Student: The target is a MerR HTH family regulatory protein from Flavobacteriales, with this sequence: MNERISIEEIIRIYKIDHSFLDQLIDLELLHPETDNRIRYIIYEELPHLERFANWHYDLDINLPGIEIIHRLLNQLEDLKNQNRRLLQNVSKFENWEDAEI

The starting nanobody is: QLQLQESGPGLVKPSETLSLTCTVSGGSISISGWSWGWIRQPPGKGLEWIGDIWHTGITAYNPSLENRVTISVDTSKNQFSLKLSSVTAADTAVYYCAKIVYFESGDISVRVRGQGTLVTVSS

In silico complex, binder last:
Amino acid sequence: MNERISIEEIIRIYKIDHSFLDQLIDLELLHPETDNRIRYIIYEELPHLERFANWHYDLDINLPGIEIIHRLLNQLEDLKNQNRRLLQNVSKFENWEDAEI
Amino acid sequence: QLQLQESGPGLVKPSETLSLTCTVSGGSISISGWSWGWIRQPPGKGLEWIGDIWHTGITAYNPSLENRVTISVDTSKNQFSLKLSSVTAADTAVYYCAKIVYFESGDISVRVRGQGTLVTVSS
């Protein structure tokens, strides 16, 4: 099984406007691959597409809003990961002090 | 708003090389998922696809022209270009640059087109 799906198949399955997909691509919210001149979305990006489609079609969020929400979620994840790494470093520093050099 | 503008000489002598540049503004040719192409229309005839190029440099050419065509991209200048060698009067046409995509059928869809530039091949 290929780990990708064509843009035309996505439109048929998810019933999305091709103009919406084109805008996601232009904003670099989706990163299609090309093979034999056909555009494909890799399976790793399908959850992102489904999220963007739910926001747009179910919640009436426009493309600028989707871009802002996506950016904020990425920033939140980055901060969460940074916080986790900082907590690990504090633990190493406390162990360093306990090691009695 | 994305705009495409053709530039280059309007007159080319037979046997020489036709050279055109398309400058893209209001958007980036580096974005994945689009192809950038050249289409021409000879006087009184239909549109003919010449070829296209992805931002990665991968090209596709009309088989009837491929021996004479080179399409290139310069992402730092946000430009792509056409060179058509060994021209004859049959190459006289309006040349358009375009942002294109392909259907699974192999047909092309022109998403955005330049205004076009007439190139005349004449002594």

Tutor: The structures and binding changes we discuss are all computed predictions, not experimental observations.

Student: Numbering each chain sequentially, what does F103Y/E104R in the binder's CDR3 do?

Tutor: It is predicted to impair binding severely. F103 only grazes the target, but E104 hydrogen-bonds to target S6, makes a backbone hydrogen bond with target E8 and lies against target I38. Arginine might seem a good partner for an acidic neighbour, yet it may be too long here. The mutant cannot be placed reliably on the target, and either mutation could be responsible.

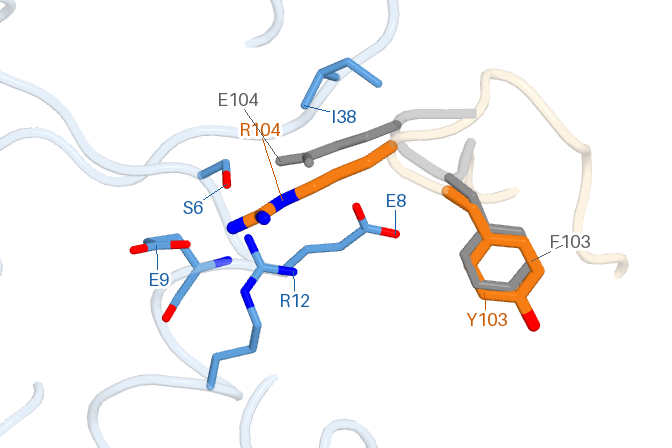
F103Y/E104R is overlaid on the earlier pose near target S6, E8 and I38, with old side chains gray, new ones orange and target residues blue. These views use one predicted model apiece and draw its polar contacts as dashes; the discussion ignores those that don't recur across predictions.

Student: What about W34Y/R111S, in CDR1 and CDR3?

Tutor: That ranks far worse than the start. W34 rests on a target helix at D22, I25 and D26, and hydrogen-bonds to that last aspartate. R111 forms a salt bridge with target D22. The new contacts are uncertain, but a smaller ring and a lost charge could both loosen the hold on this helix.

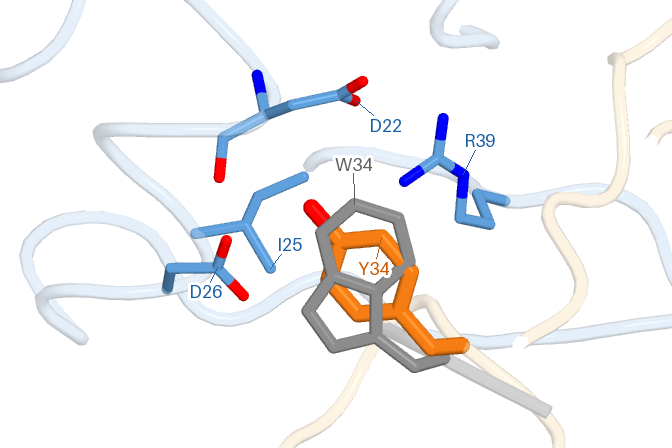
W34Y is superimposed on the earlier pose beside target D22, I25 and D26.

Student: And W34P alone?

Tutor: Predicted affinity falls. Proline has neither tryptophan's broad ring to cover target I25 nor its NH to donate to target D26, and it constrains the loop's backbone. That explanation is an inference, since no dependable bound structure emerges.

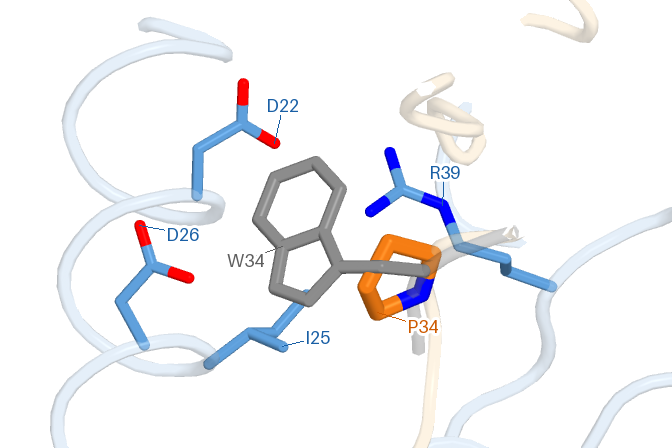
W34P appears on the earlier pose with target D22, I25 and D26.

Student: How does W34R fare?

Tutor: It is expected to hurt a great deal. Arginine could in principle pair with target D22 or D26, but the prediction settles on no clear arrangement. A flexible, charged chain is probably a poor substitute for a flat surface against the helix.

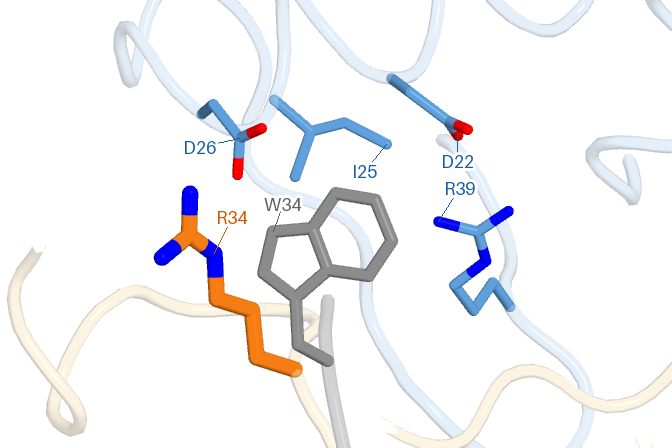
W34R is set on the earlier pose near target D22, D26 and R39.

Student: What happens with S32R, also in CDR1?

Tutor: This mutant ranks worse than the start. S32 only brushes target I25, H31 and P32, but light contact need not mean spare room. Arginine may be hard to accommodate beside that target loop, though its position is unresolved.

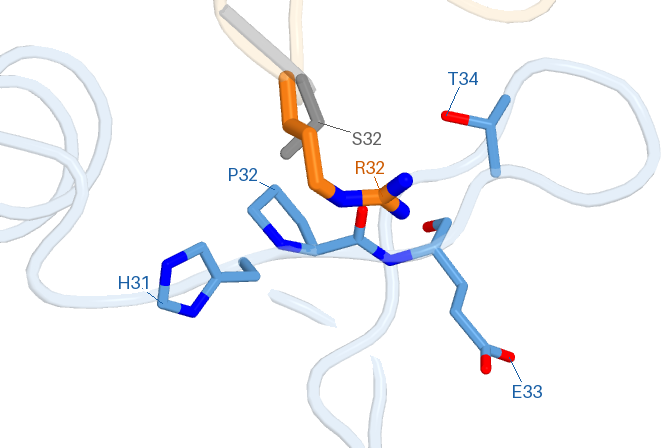
S32R is overlaid on the earlier pose alongside target H31, P32 and E33.

Student: What does W34H do?

Tutor: It is predicted to destabilize the complex greatly, and its binding geometry is unclear. Histidine keeps an aromatic ring and a possible donor for target D26, but covers much less surface. This suggests that tryptophan's size and shape matter along with its hydrogen bond.

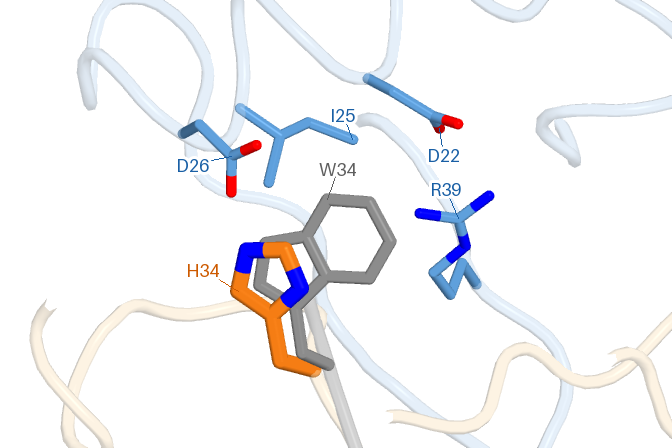
W34H is shown on the earlier pose against target D22, I25 and D26.

Student: And G33A, next door in CDR1?

Tutor: Predicted affinity falls steeply. G33 makes a backbone hydrogen bond with target R39. There is no trustworthy structure for the mutant, but even a methyl group could crowd such a close approach or disfavor a backbone shape that glycine allows.

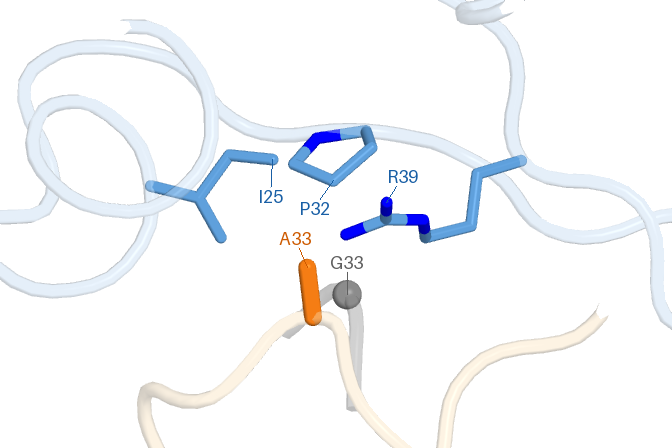
G33A is placed on the earlier pose among target I25, P32 and R39.

Student: How about W34Y/V101T, in CDR1 and CDR3?

Tutor: The pair ranks far worse, with no well-defined complex. Besides replacing the tryptophan on the target helix, it puts a hydroxyl where V101 lies against target R39. Threonine is about valine's size, but its polarity may suit that contact less well. Both mutants containing W34Y carry another mutation, so tyrosine's own cost is unknown.

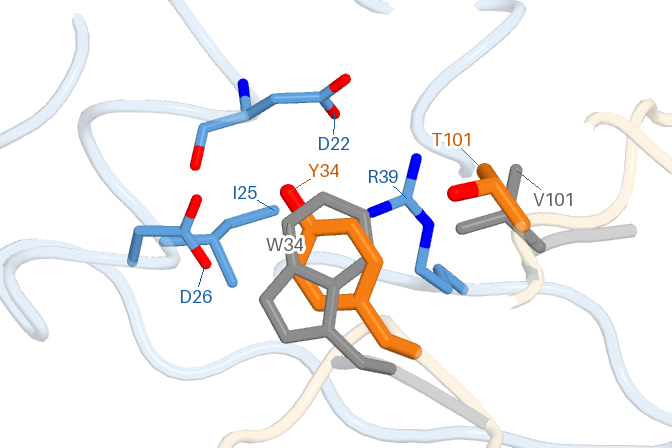
W34Y/V101T is superimposed on the earlier pose with target I25, D26 and R39.

Student: What does R111M in CDR3 give?

Tutor: It is predicted to impair binding. R111 pairs with target D22 while sitting near the like-charged target R39. Methionine's contacts are uncertain, but a neutral side chain gives up both the attraction and the repulsion, and the salt bridge seems to matter more.

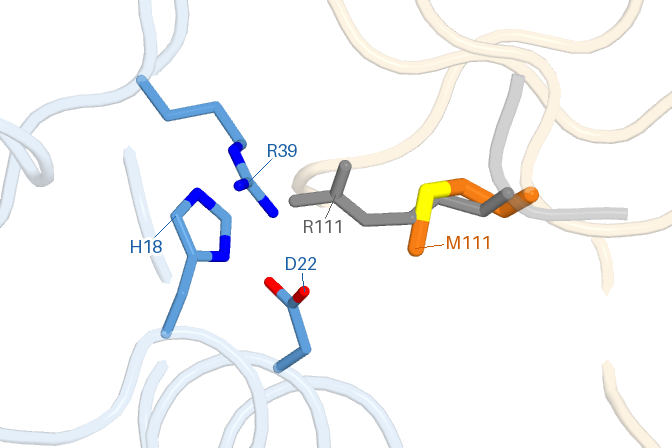
R111M is shown with target H18, D22 and R39.

Student: And I58S, in CDR2?

Tutor: That is predicted to improve binding, and it becomes the best design so far. Neither isoleucine nor serine keeps a steady target contact here, so direct contacts don't explain the gain. Elsewhere, binder S32 acquires a hydrogen bond to the backbone of target P32. Perhaps the smaller side chain lets the loops settle differently.

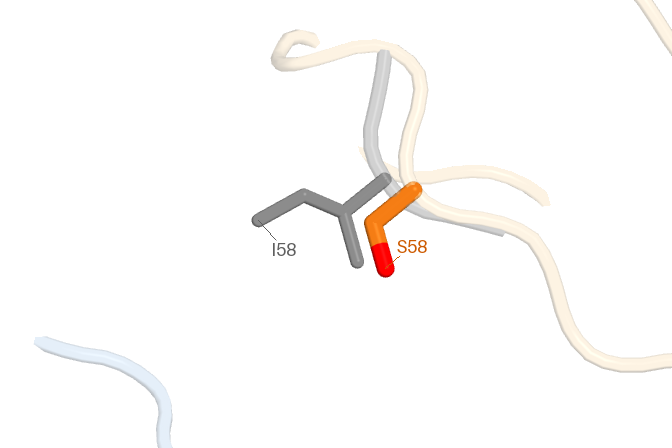
I58S is shown with no target residue close enough to be drawn.

Student: With I58S carried forward, what does K99H/F103R in CDR3 do?

Tutor: It ranks far below the best design so far. K99 forms a salt bridge with target D26, which the shorter, mostly neutral histidine is unlikely to maintain. F103 only skims target E8 and I38. Losing the bridge is a plausible cause, but the mutant has no reliable placement and the arginine could contribute too.

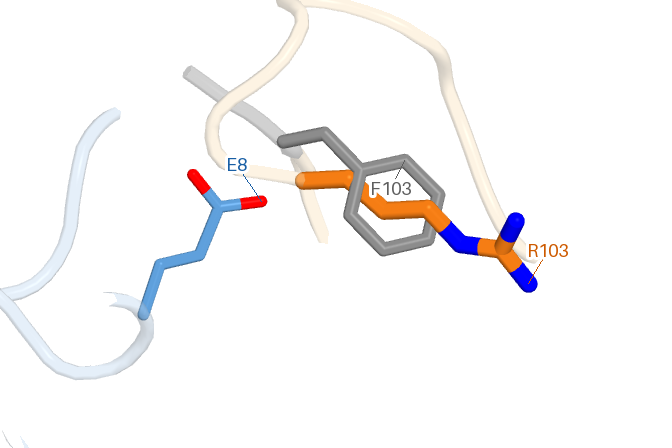
F103R is overlaid on the earlier pose next to target E8.

Student: What about Y102F/V110I, in the same loop?

Tutor: Predicted affinity is essentially unchanged, and the pair is not kept. Phenylalanine lies against target R37 as tyrosine does, suggesting that the hydroxyl is dispensable. Binder position 110 has no lasting target contact with either side chain. Binder W54 gains contact with target R39, without an evident net benefit.

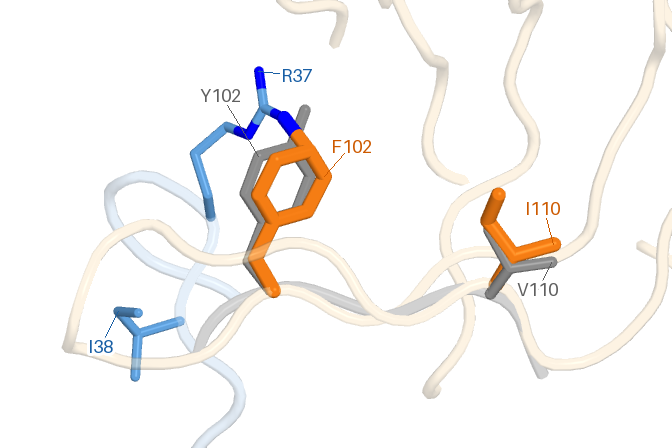
Y102F/V110I is shown with target R37 and I38.

Student: How does S32T/S35F in CDR1 fare?

Tutor: It ranks better and becomes the best design so far. T32 keeps the hydrogen bond to target P32 and adds contact with target H31. Where S35 has no steady partner, F35 reaches target T34 and R37, plausibly filling unused space.

In CDR2, binder D52 and S58 gain backbone hydrogen bonds with target R37, and W54 meets target R39. Meanwhile, binder I31 loses contact with target I25. The changes spread across the interface, and neither mutation can take sole credit.

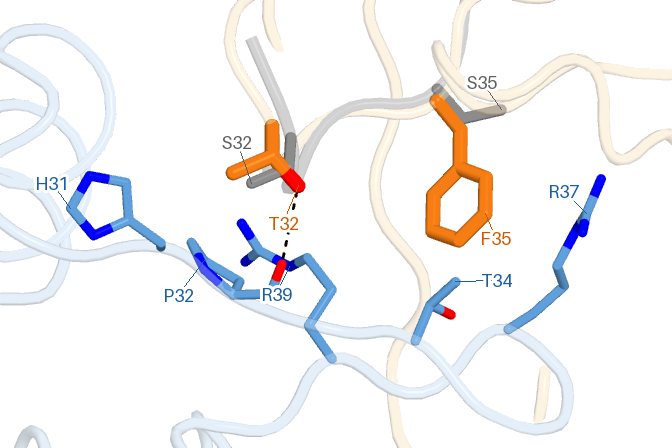
S32T/S35F is shown with target H31, P32, T34 and R37.

Student: From that design, what does F35S/W54F in CDR1 and CDR2 do?

Tutor: It is predicted to destabilize the complex severely. F35 covers target T34 and R37, while W54 lies against target E33, T34 and R39. Removing one ring and shrinking the other probably strips much of the packing from this patch, although the resulting arrangement is uncertain.

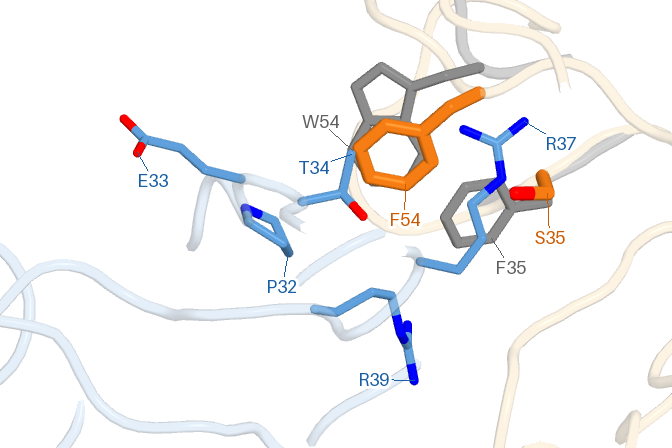
F35S/W54F is set on the earlier pose near target E33, T34, R37 and R39.

Student: And Y102I, in CDR3?

Tutor: Predicted affinity falls sharply. Y102 rests against target R37, and isoleucine's contacts cannot be assigned with confidence. Since phenylalanine is tolerated in Y102F/V110I, the likely requirement is an aromatic ring. Its flat face can lie along an arginine in a way that a branched aliphatic chain cannot.

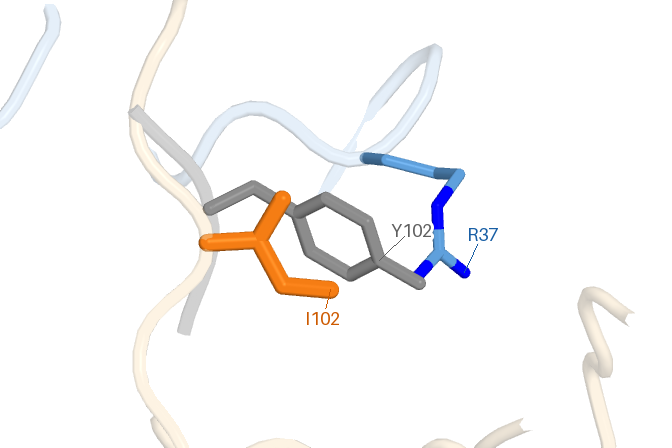
Y102I is shown beside target R37.

Student: What comes of T32S/E104N, in CDR1 and CDR3?

Tutor: The pair is expected to help, and it is carried forward as the best design so far. Restoring S32 gives up the packing against target H31 but keeps the bond to target P32. N104 preserves glutamate's hydrogen bond to target S6 and the backbone bond with target E8, though it no longer lies against target I38. Its neutral amide also makes a further hydrogen bond to target E8, in place of a close approach between negative charges.

Elsewhere, binder I31 regains target I25, and binder A60 touches target R37. Relief of repulsion is a reasonable explanation, but neither mutation is tested alone.

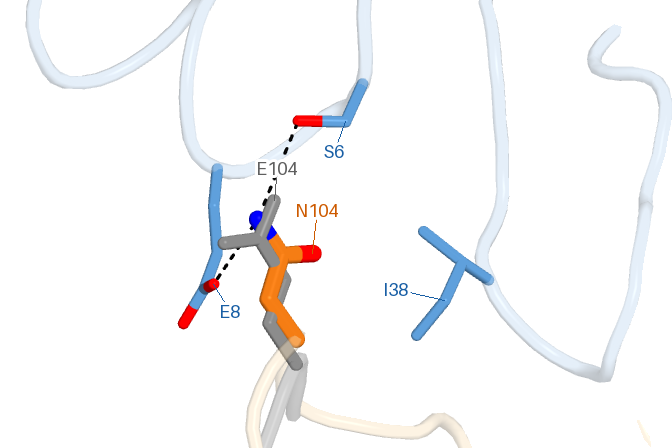
E104N is shown with target S6, E8 and I38.

Student: How about S58L/K99Y, in CDR2 and CDR3?

Tutor: That mutant ranks far worse. In the best design so far, S58 has both side-chain and backbone hydrogen bonding with target R37, and K99 pairs with target D26. Leucine lacks the hydroxyl and tyrosine lacks the charge. Either loss, or the added bulk, might explain the result, and there is no clear bound structure to consult.

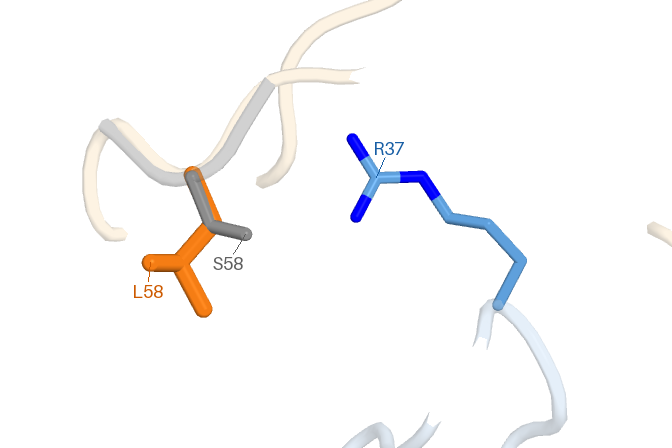
S58L is superimposed on the earlier pose beside target R37.

Student: What does D52S/V101T do, in those same loops?

Tutor: It is expected to hurt badly. In the best design so far, D52 has a salt bridge and a backbone hydrogen bond with target R37, and V101 rests on target R39. Serine cannot supply the charge, and threonine makes a nonpolar side chain polar. The new contacts are unresolved, and V101T never appears alone, so the blame cannot be divided.

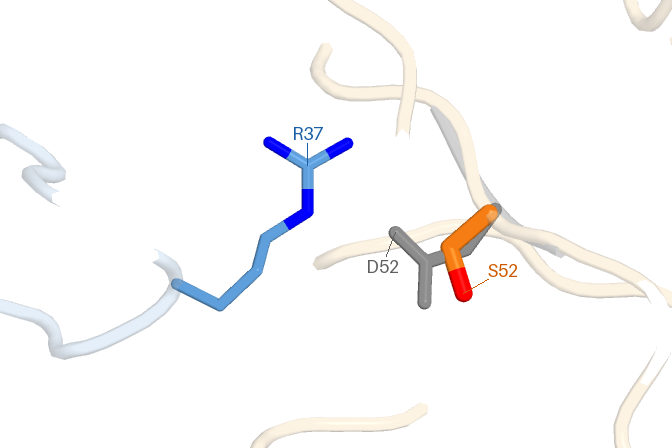
D52S is overlaid on the earlier pose next to target R37.

Student: Which design is best overall?

Tutor: The one carrying S35F/I58S/E104N. It ranks far better than the start, and its interface is predicted with confidence. Its sequence is: QLQLQESGPGLVKPSETLSLTCTVSGGSISISGWFWGWIRQPPGKGLEWIGDIWHTGSTAYNPSLENRVTISVDTSKNQFSLKLSSVTAADTAVYYCAKIVYFNSGDISVRVRGQGTLVTVSS

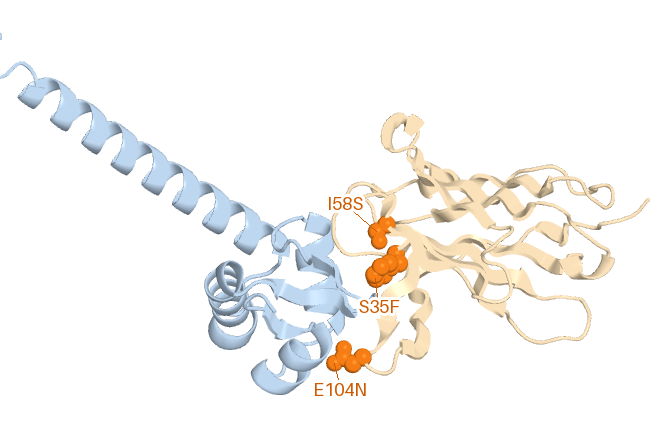
The whole final complex is shown with the target pale blue, the binder pale orange and the side chains of S35F/I58S/E104N as orange spheres.

Student: So what does this target want from a binder?

Tutor: At the target's acidic helix, the predictions favor tryptophan at binder position 34, with positive K99 and R111 pairing with target D26 and D22, and I31 adding nonpolar contact. Nearby, they favor glycine at 33 and a small hydroxyl-bearing residue at 32.

Around target T34, R37 and R39, they favor aromatic packing from binder F35, W54 and tyrosine or phenylalanine at 102, alongside nonpolar V101. Target R37 also takes polar partners, the binder's acidic D52 and small S58. Near target S6 and E8, the best-ranked design offers a neutral hydrogen-bonding amide at 104.

The predictions argue against replacing W34, enlarging G33, putting arginine at 32, neutralizing R111 or losing the ring at 102. Those cautions rest on single mutations, as does the preference for serine over isoleucine at 58. The preferences at 35, 52, 54, 99, 101 and 104 come from paired mutations and modelled contacts, so they are less certain.